# Recognizing a mixed polar and nonpolar surface on CheW

The site considered here on CheW, a chemotaxis protein from Bacillus, posed a problem of mixed chemistry. Aliphatic and aromatic side chains lay among polar groups, on a surface built from strands, loops and helices. A binder had to cover the nonpolar patches while leaving the polar groups with either water or a new partner.

Target sequence: MDKVVVFQTQNEEYGIPIQFVVSIEKLQPLTAVPNMPDYMNGVTTVRGEITPILDTNQILYDKKTEQTDQTRMIILHSADMTYGLIVDDAKEIINVPDSSIQQLNSIAALQNSFIMGVANLEGRLLTLIDPTKLINSLEGMTEVKLQLN

Starting minibinder, 92 residues: YTVEEIDRGFEEALADLRRQYAAAAGDPHKQRALQEVIDQLEKLRRHFLRSPGDKEKLTSLVEVVIEKINGLPFPNRKIKVQVAQIFGRMIN

Folding the sequences together gives this model.
Amino acid sequence: MDKVVVFQTQNEEYGIPIQFVVSIEKLQPLTAVPNMPDYMNGVTTVRGEITPILDTNQILYDKKTEQTDQTRMIILHSADMTYGLIVDDAKEIINVPDSSIQQLNSIAALQNSFIMGVANLEGRLLTLIDPTKLINSLEGMTEVKLQLN
Amino acid sequence: YTVEEIDRGFEEALADLRRQYAAAAGDPHKQRALQEVIDQLEKLRRHFLRSPGDKEKLTSLVEVVIEKINGLPFPNRKIKVQVAQIFGRMIN
């Protein structure tokens, strides 16, 4: 039922529920910080808040994003944190009917992960991402949060 | 999704796991954990190829694969995403 921002990484489609999305922006120069994790590209200021910008390719595939004119930053607010994800492309906002979502109820081990479910949309598969569980699963982010405060 | 398209997903995931296994030479704890994931993913693949419509059994085998992935002594987000995508395509 909810609207989802669709993004691409490594030729697969992913979705983030729109209520977490602050903005979708073209990639901008970032400021490096000392000792940042490998998946972090730097920081930028969003609405007066120093915002870490992370590489989704690095997080999911252990590969740095190859930047193109389609590369985007998705700025997210989740729990008490604002952060950005660099993605290969992000050009759609779509409705995902509840009937199209394979709930992960039957896969108990996935219910506590950053994967909310998979949506089958007329030959498209969207892997639905929980941005709160994603950020909370990343090694090194606690130290980054302390450093940026 | 066709059987062949879904099986390509299995092949890609297994190739990645075998590469990780080889890269973990000298770390038997990592290698044993990776081998358990490989064995269960191969079991799932074989059952899928034999009985692609057996959704209840396939779901239970996916659960075992994900449990083994969660038991790895290191994070492996890539394989968890790959298996979730295989599952989503199989159930379709």

Every structure and change in binding described here was computed, and none was measured.

The binder initially met CheW through helices 3 and 4 and its chain termini. Each variant introduced mutations into the binder and was compared with the baseline, the best design up to that point.

## Helix 4 and the chain termini

The pair F87→W and N92→Q was predicted to boost binding, and became the baseline. On helix 4, F87 had rested against target L104 and I107. The larger tryptophan kept these partners and also reached target Q102 and V118. At the C terminus, N92 had leaned on target N120, which glutamine only grazed. Elsewhere, binder Y1 gained packing against target G123 and L125, while binder A84 lost touch with target I115. The broader ring was a plausible source of the gain, although neither mutation was tested alone.

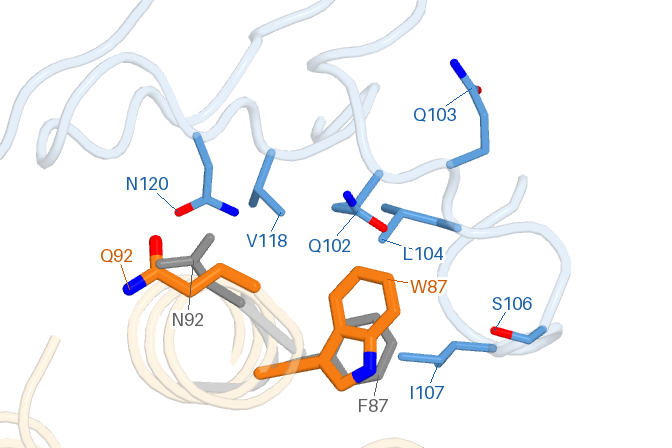
F87→W and N92→Q are shown with old side chains in gray and new ones in orange, near target residues in blue that include Q102, L104, I107, V118 and N120. Throughout, dashed lines are the polar contacts of just the one model drawn; the discussion ignores those that don't recur across predictions.

With V81→W and R89→Y, predicted affinity fell sharply, and the pair was discarded. In the baseline, binder V81 sat against target Y14 and F114, while binder R89 formed a salt bridge with target E12 and lay against L125. The variant could not be placed reliably on CheW, so its contacts were unknown. Crowding by tryptophan, loss of the charge pair, or both might have been responsible.

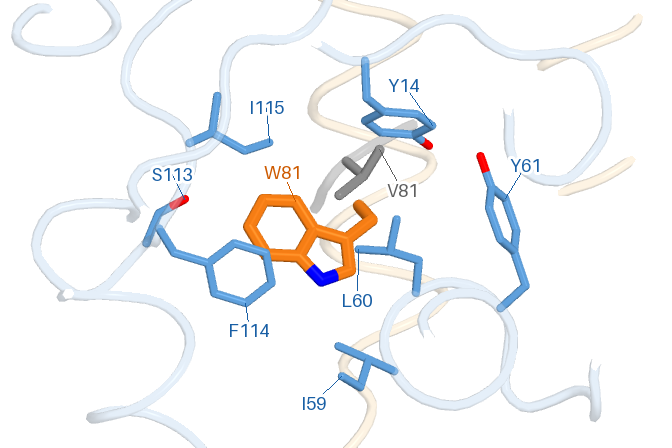
V81→W is shown among target residues including Y14, L60, F114 and I115.

Combining E67→M on helix 3 with R89→Y made the modelled interface deteriorate, so the baseline stood. E67 had only brushed target A109, whereas methionine settled against target A108. Tyrosine preserved the contact with target L125 but replaced the salt bridge to E12 with a hydrogen bond. Binder Y1 also lost its packing and its bond to the target L125 backbone, although binder A84 regained target I115. A neutral hydroxyl may have suited the carboxylate less well than arginine did, but the paired mutations left the cause uncertain.

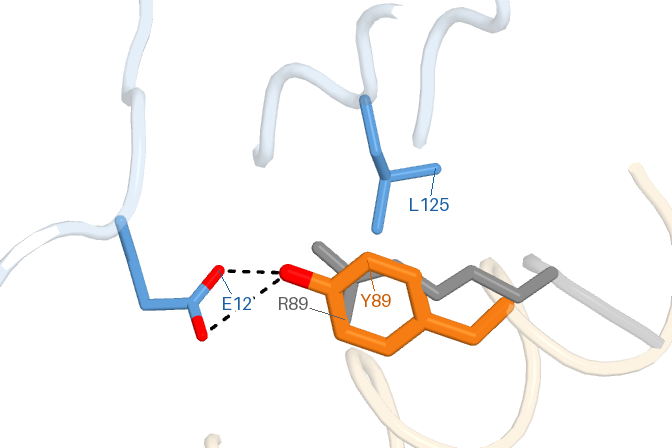
R89→Y is shown beside target E12 and L125.

V81→L left predicted affinity about the same and was not retained. Leucine kept valine's contacts with target Y14 and F114 and extended to L60 and I115. This nonpolar patch apparently had room for a slightly larger aliphatic group, without rewarding it.

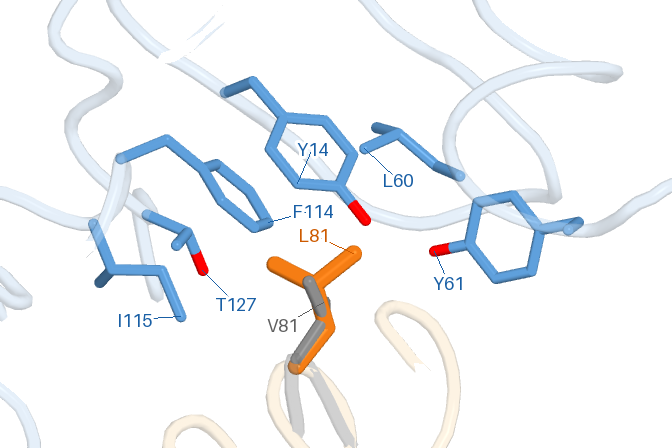
V81→L is shown with target residues including Y14, L60, F114 and I115.

At the neighbouring position, K80→L made little difference to the modelled interface, and lysine stayed. Lysine had touched target L110, presumably through its hydrocarbon stem, and leucine touched both L110 and I115. The positive charge therefore seemed dispensable here.

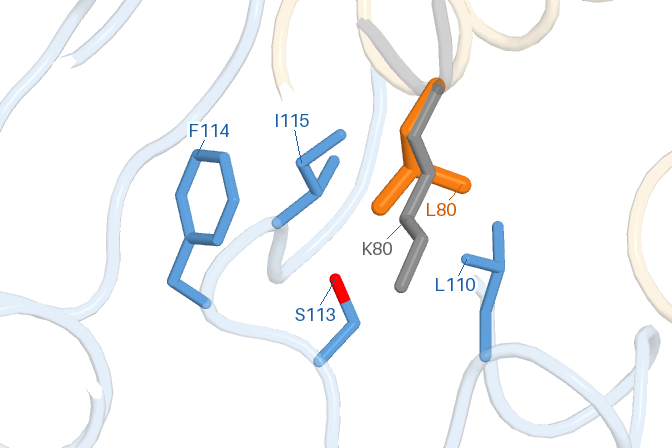
K80→L is shown near target L110, S113, F114 and I115.

Together, Y1→H and I91→N were predicted to leave binding essentially unchanged, and neither was carried forward. Y1 had lain against target G123 and L125 and hydrogen-bonded to their backbones, whereas histidine bonded to target N120. Asparagine maintained isoleucine's contact with target Q102 and added a hydrogen bond to it through its own backbone. The contacts gained may have roughly offset those lost.

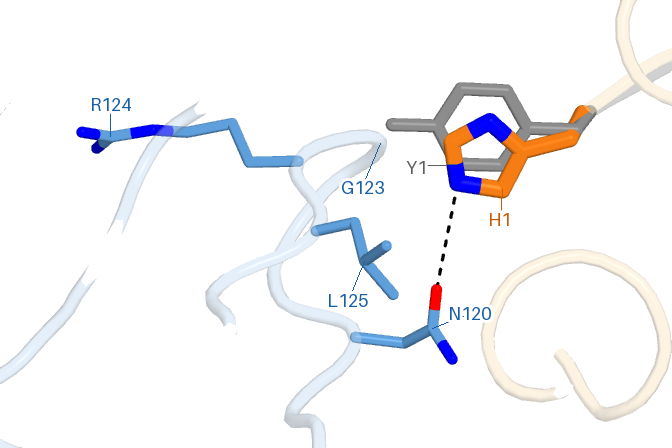
Y1→H is shown beside target N120, G123, R124 and L125.

R89→P was predicted to diminish binding and was set aside. Proline still touched target L125, but the salt bridge to E12 disappeared. A turn away, binder Q85 lost its packing against target E12 and its hydrogen bond to Y14. Proline lacks both a charge and a backbone NH, so it may have disturbed the helix as well as removing the ion pair. Like the tyrosine variants, it pointed to a preference for arginine here.

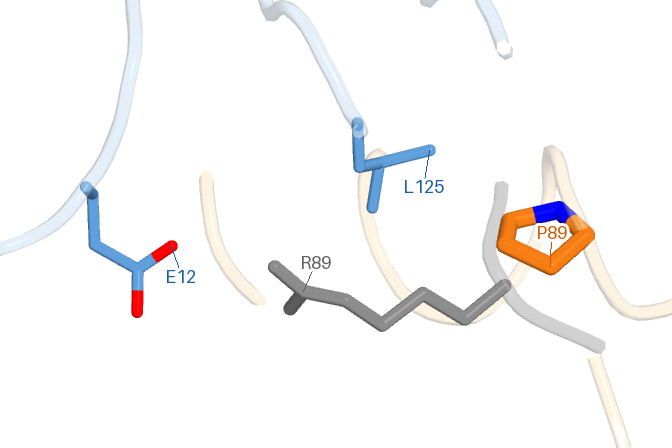
R89→P is shown next to target E12 and L125.

## Helices 3 and 4 around the target's L104 loop

Predicted affinity rose with V65→L, which joined the baseline. Neither residue at this helix 3 position made a lasting contact with CheW. Elsewhere, binder R77 moved its hydrogen bond from the backbone of target S137 to that of I59, binder A84 gained target I115, and binder K80 lost target L110. Leucine may have adjusted the binder's internal packing, but the contacts did not clearly explain the gain.

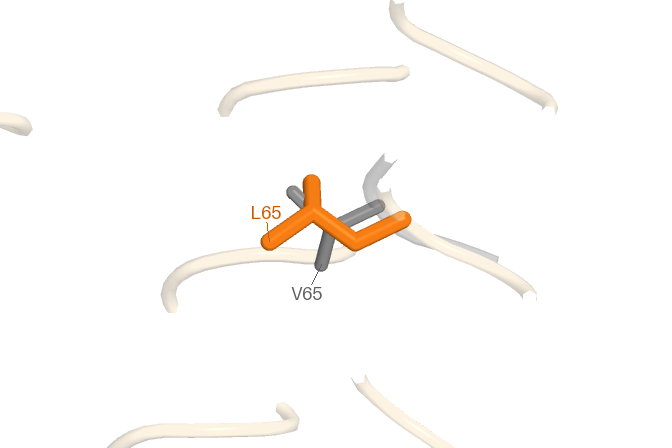
V65→L is shown with no target residue close enough to be drawn.

The modelled interface deteriorated with E63→H, and glutamate was kept. E63 had hydrogen-bonded to the backbone of target N105 and rested against S106, while histidine only skimmed L104 and S106. A new bond from binder N70 to the target A109 backbone did not make up the difference. The stiffer imidazole was probably a poorer match for this polar stretch of loop.

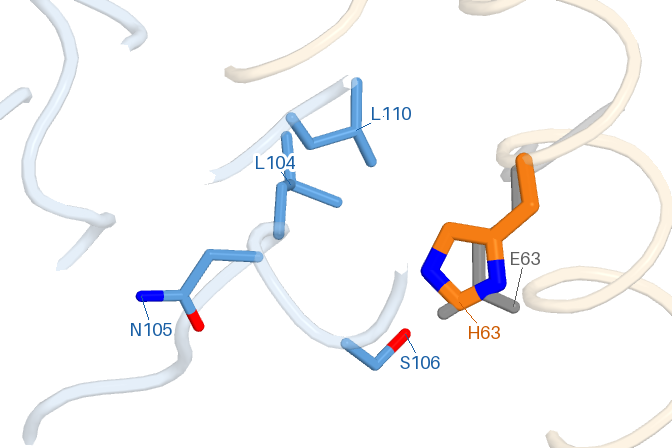
E63→H is shown near target L104, N105, S106 and L110.

On helix 4, A84→Y improved the modelled interface and entered the baseline. Alanine had reached only target I115, whereas tyrosine spanned L104, I115 and V118. Binder K80 also gained contact with target I115. The ring probably filled space among these aliphatic side chains that a methyl group had left open, burying more nonpolar surface.

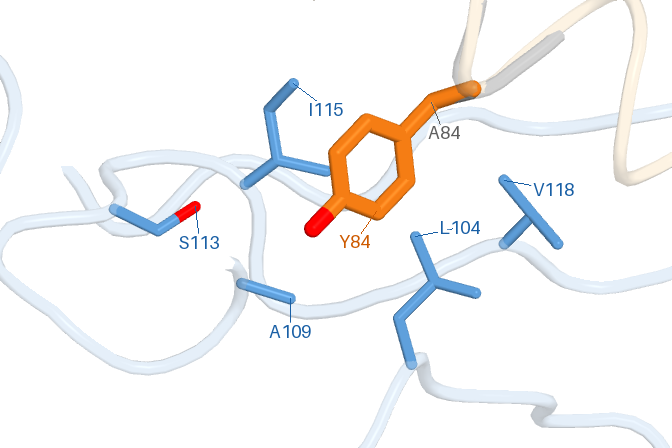
A84→Y is shown among target residues including L104, I115 and V118.

With I66→V and E67→M, predicted affinity held roughly steady, and the baseline was unchanged. Valine kept isoleucine's contact with target A109 and added L104, while methionine lay against target A108, as glutamate by then did. Binder E63 and N70 gained hydrogen bonds to the backbones of target S106 and A109, respectively, without evident benefit. The result hinted that R89→Y had been the costly partner in the earlier pairing with E67→M.

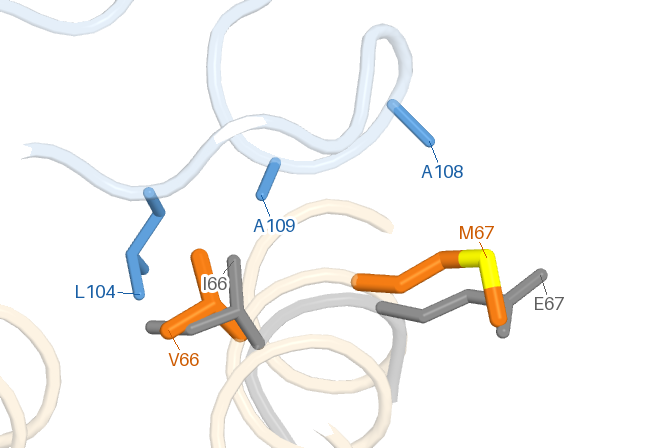
I66→V and E67→M are shown beside target L104, A108 and A109.

V62→W caused predicted affinity to fall and was not adopted. Both valine and tryptophan lay against target L104, so the contacts offered no explanation. The bulky indole found no additional partner and may have been awkward to accommodate.

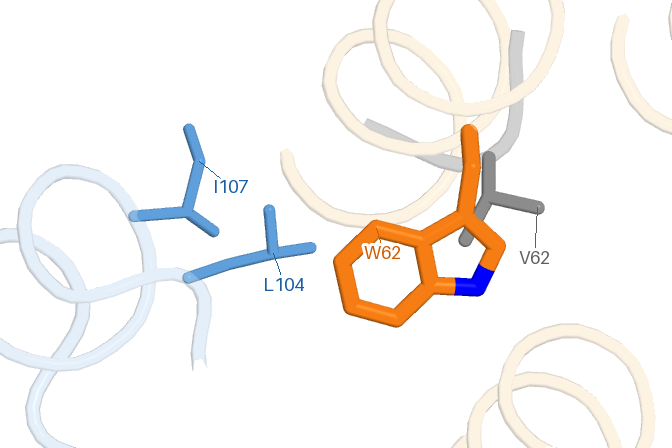
V62→W is shown near target L104 and I107.

## The N terminus and the ends of helix 4

Y1→M had no appreciable effect on predicted binding, and tyrosine remained. Y1 had bonded to the backbones of target G123 and L125 and leaned against L125, while methionine found no stable partner. Together with the histidine variant, this suggested that contacts from the probably mobile terminus contributed little.

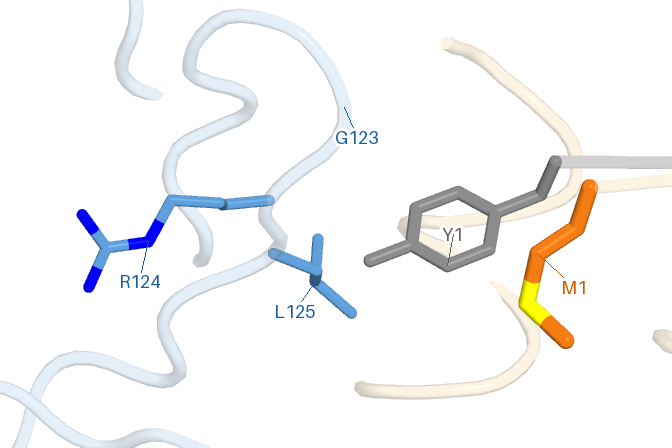
Y1→M is shown beside target G123, R124 and L125.

R77→G was predicted to diminish binding greatly and was rejected. Arginine had stretched across target I59 and F114 and hydrogen-bonded to the S137 backbone. Glycine made no persistent contact. Binder K78 gained target L60, and binder V81 replaced K80 against target I115, but these shifts did not compensate. The loss plausibly reflected removal of both arginine's nonpolar stem and its polar tip, perhaps compounded by glycine's low helix propensity.

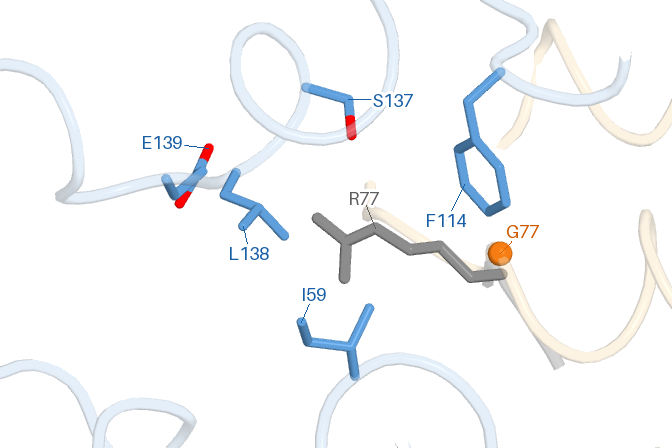
R77→G is shown with target residues including I59, F114, S137 and E139.

With G88→H, the modelled interface deteriorated severely, so glycine was retained. The G88 backbone had hydrogen-bonded to target N120. Histidine pressed against target Q102, V118 and N120, but that bond vanished. Binder Y1 also lost its hold on target L125, and binder Q85 its packing against target E12. Glycine probably allowed a close approach of the helix that the imidazole obstructed.

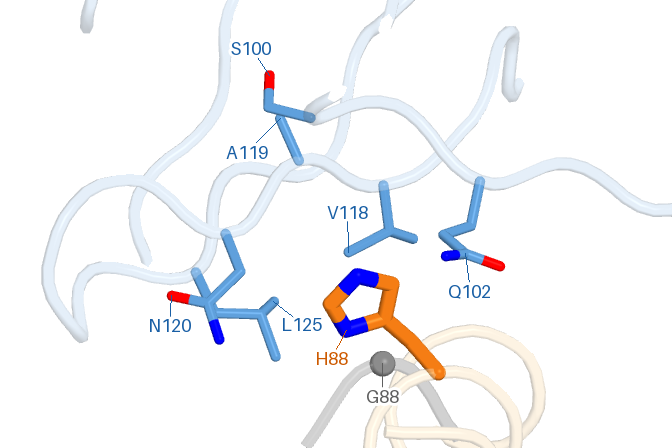
G88→H is shown among target residues including Q102, V118, N120 and L125.

## The interface as a whole

The best design carried V65→L, A84→Y, F87→W and N92→Q. Its predicted affinity was far above that of the starting binder, and its interface was modelled with confidence.

Final sequence: YTVEEIDRGFEEALADLRRQYAAAAGDPHKQRALQEVIDQLEKLRRHFLRSPGDKEKLTSLVEVLIEKINGLPFPNRKIKVQVYQIWGRMIQ

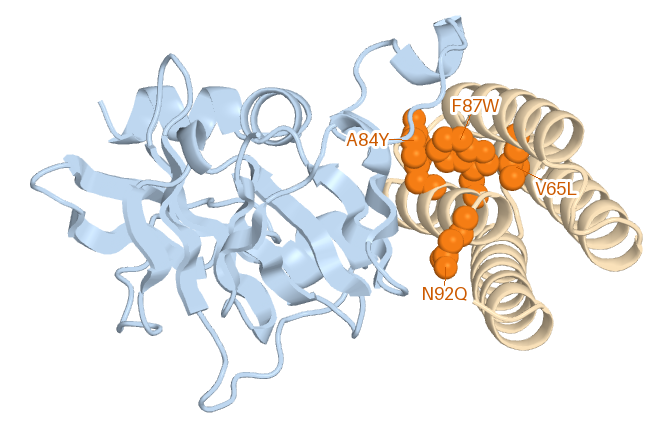
The whole final complex is shown with the target in pale blue, the binder in pale orange and the side chains that differ from the start as orange spheres.

The predictions favored an interface carried mainly by binder helix 4. Aromatic rings at binder positions 84 and 87 covered target L104 and V118, although tryptophan 87 was only tested together with glutamine 92. A modest aliphatic residue at binder position 81 suited target Y14 and F114. Arginine was preferred at binder position 77, across target I59 and F114, and at 89, opposite target E12. Glycine at binder position 88 bonded to target N120, and binder Q85, never varied, bonded to target Y14 and T127. On helix 3, the models favored valine at 62, glutamate at 63 and leucine at 65, the last without steady target contact.

Binder positions 1, 66, 67, 80 and 91 appeared tolerant of the mutations tried. The predictions argued against added bulk at 62 or 88, histidine at 63, removing the side chain at 77, and giving up the arginine at 89, especially alongside tryptophan at 81. Extra contacts alone did not ensure a predicted gain: larger side chains seemed to help where there was space to fill and the key polar interactions survived.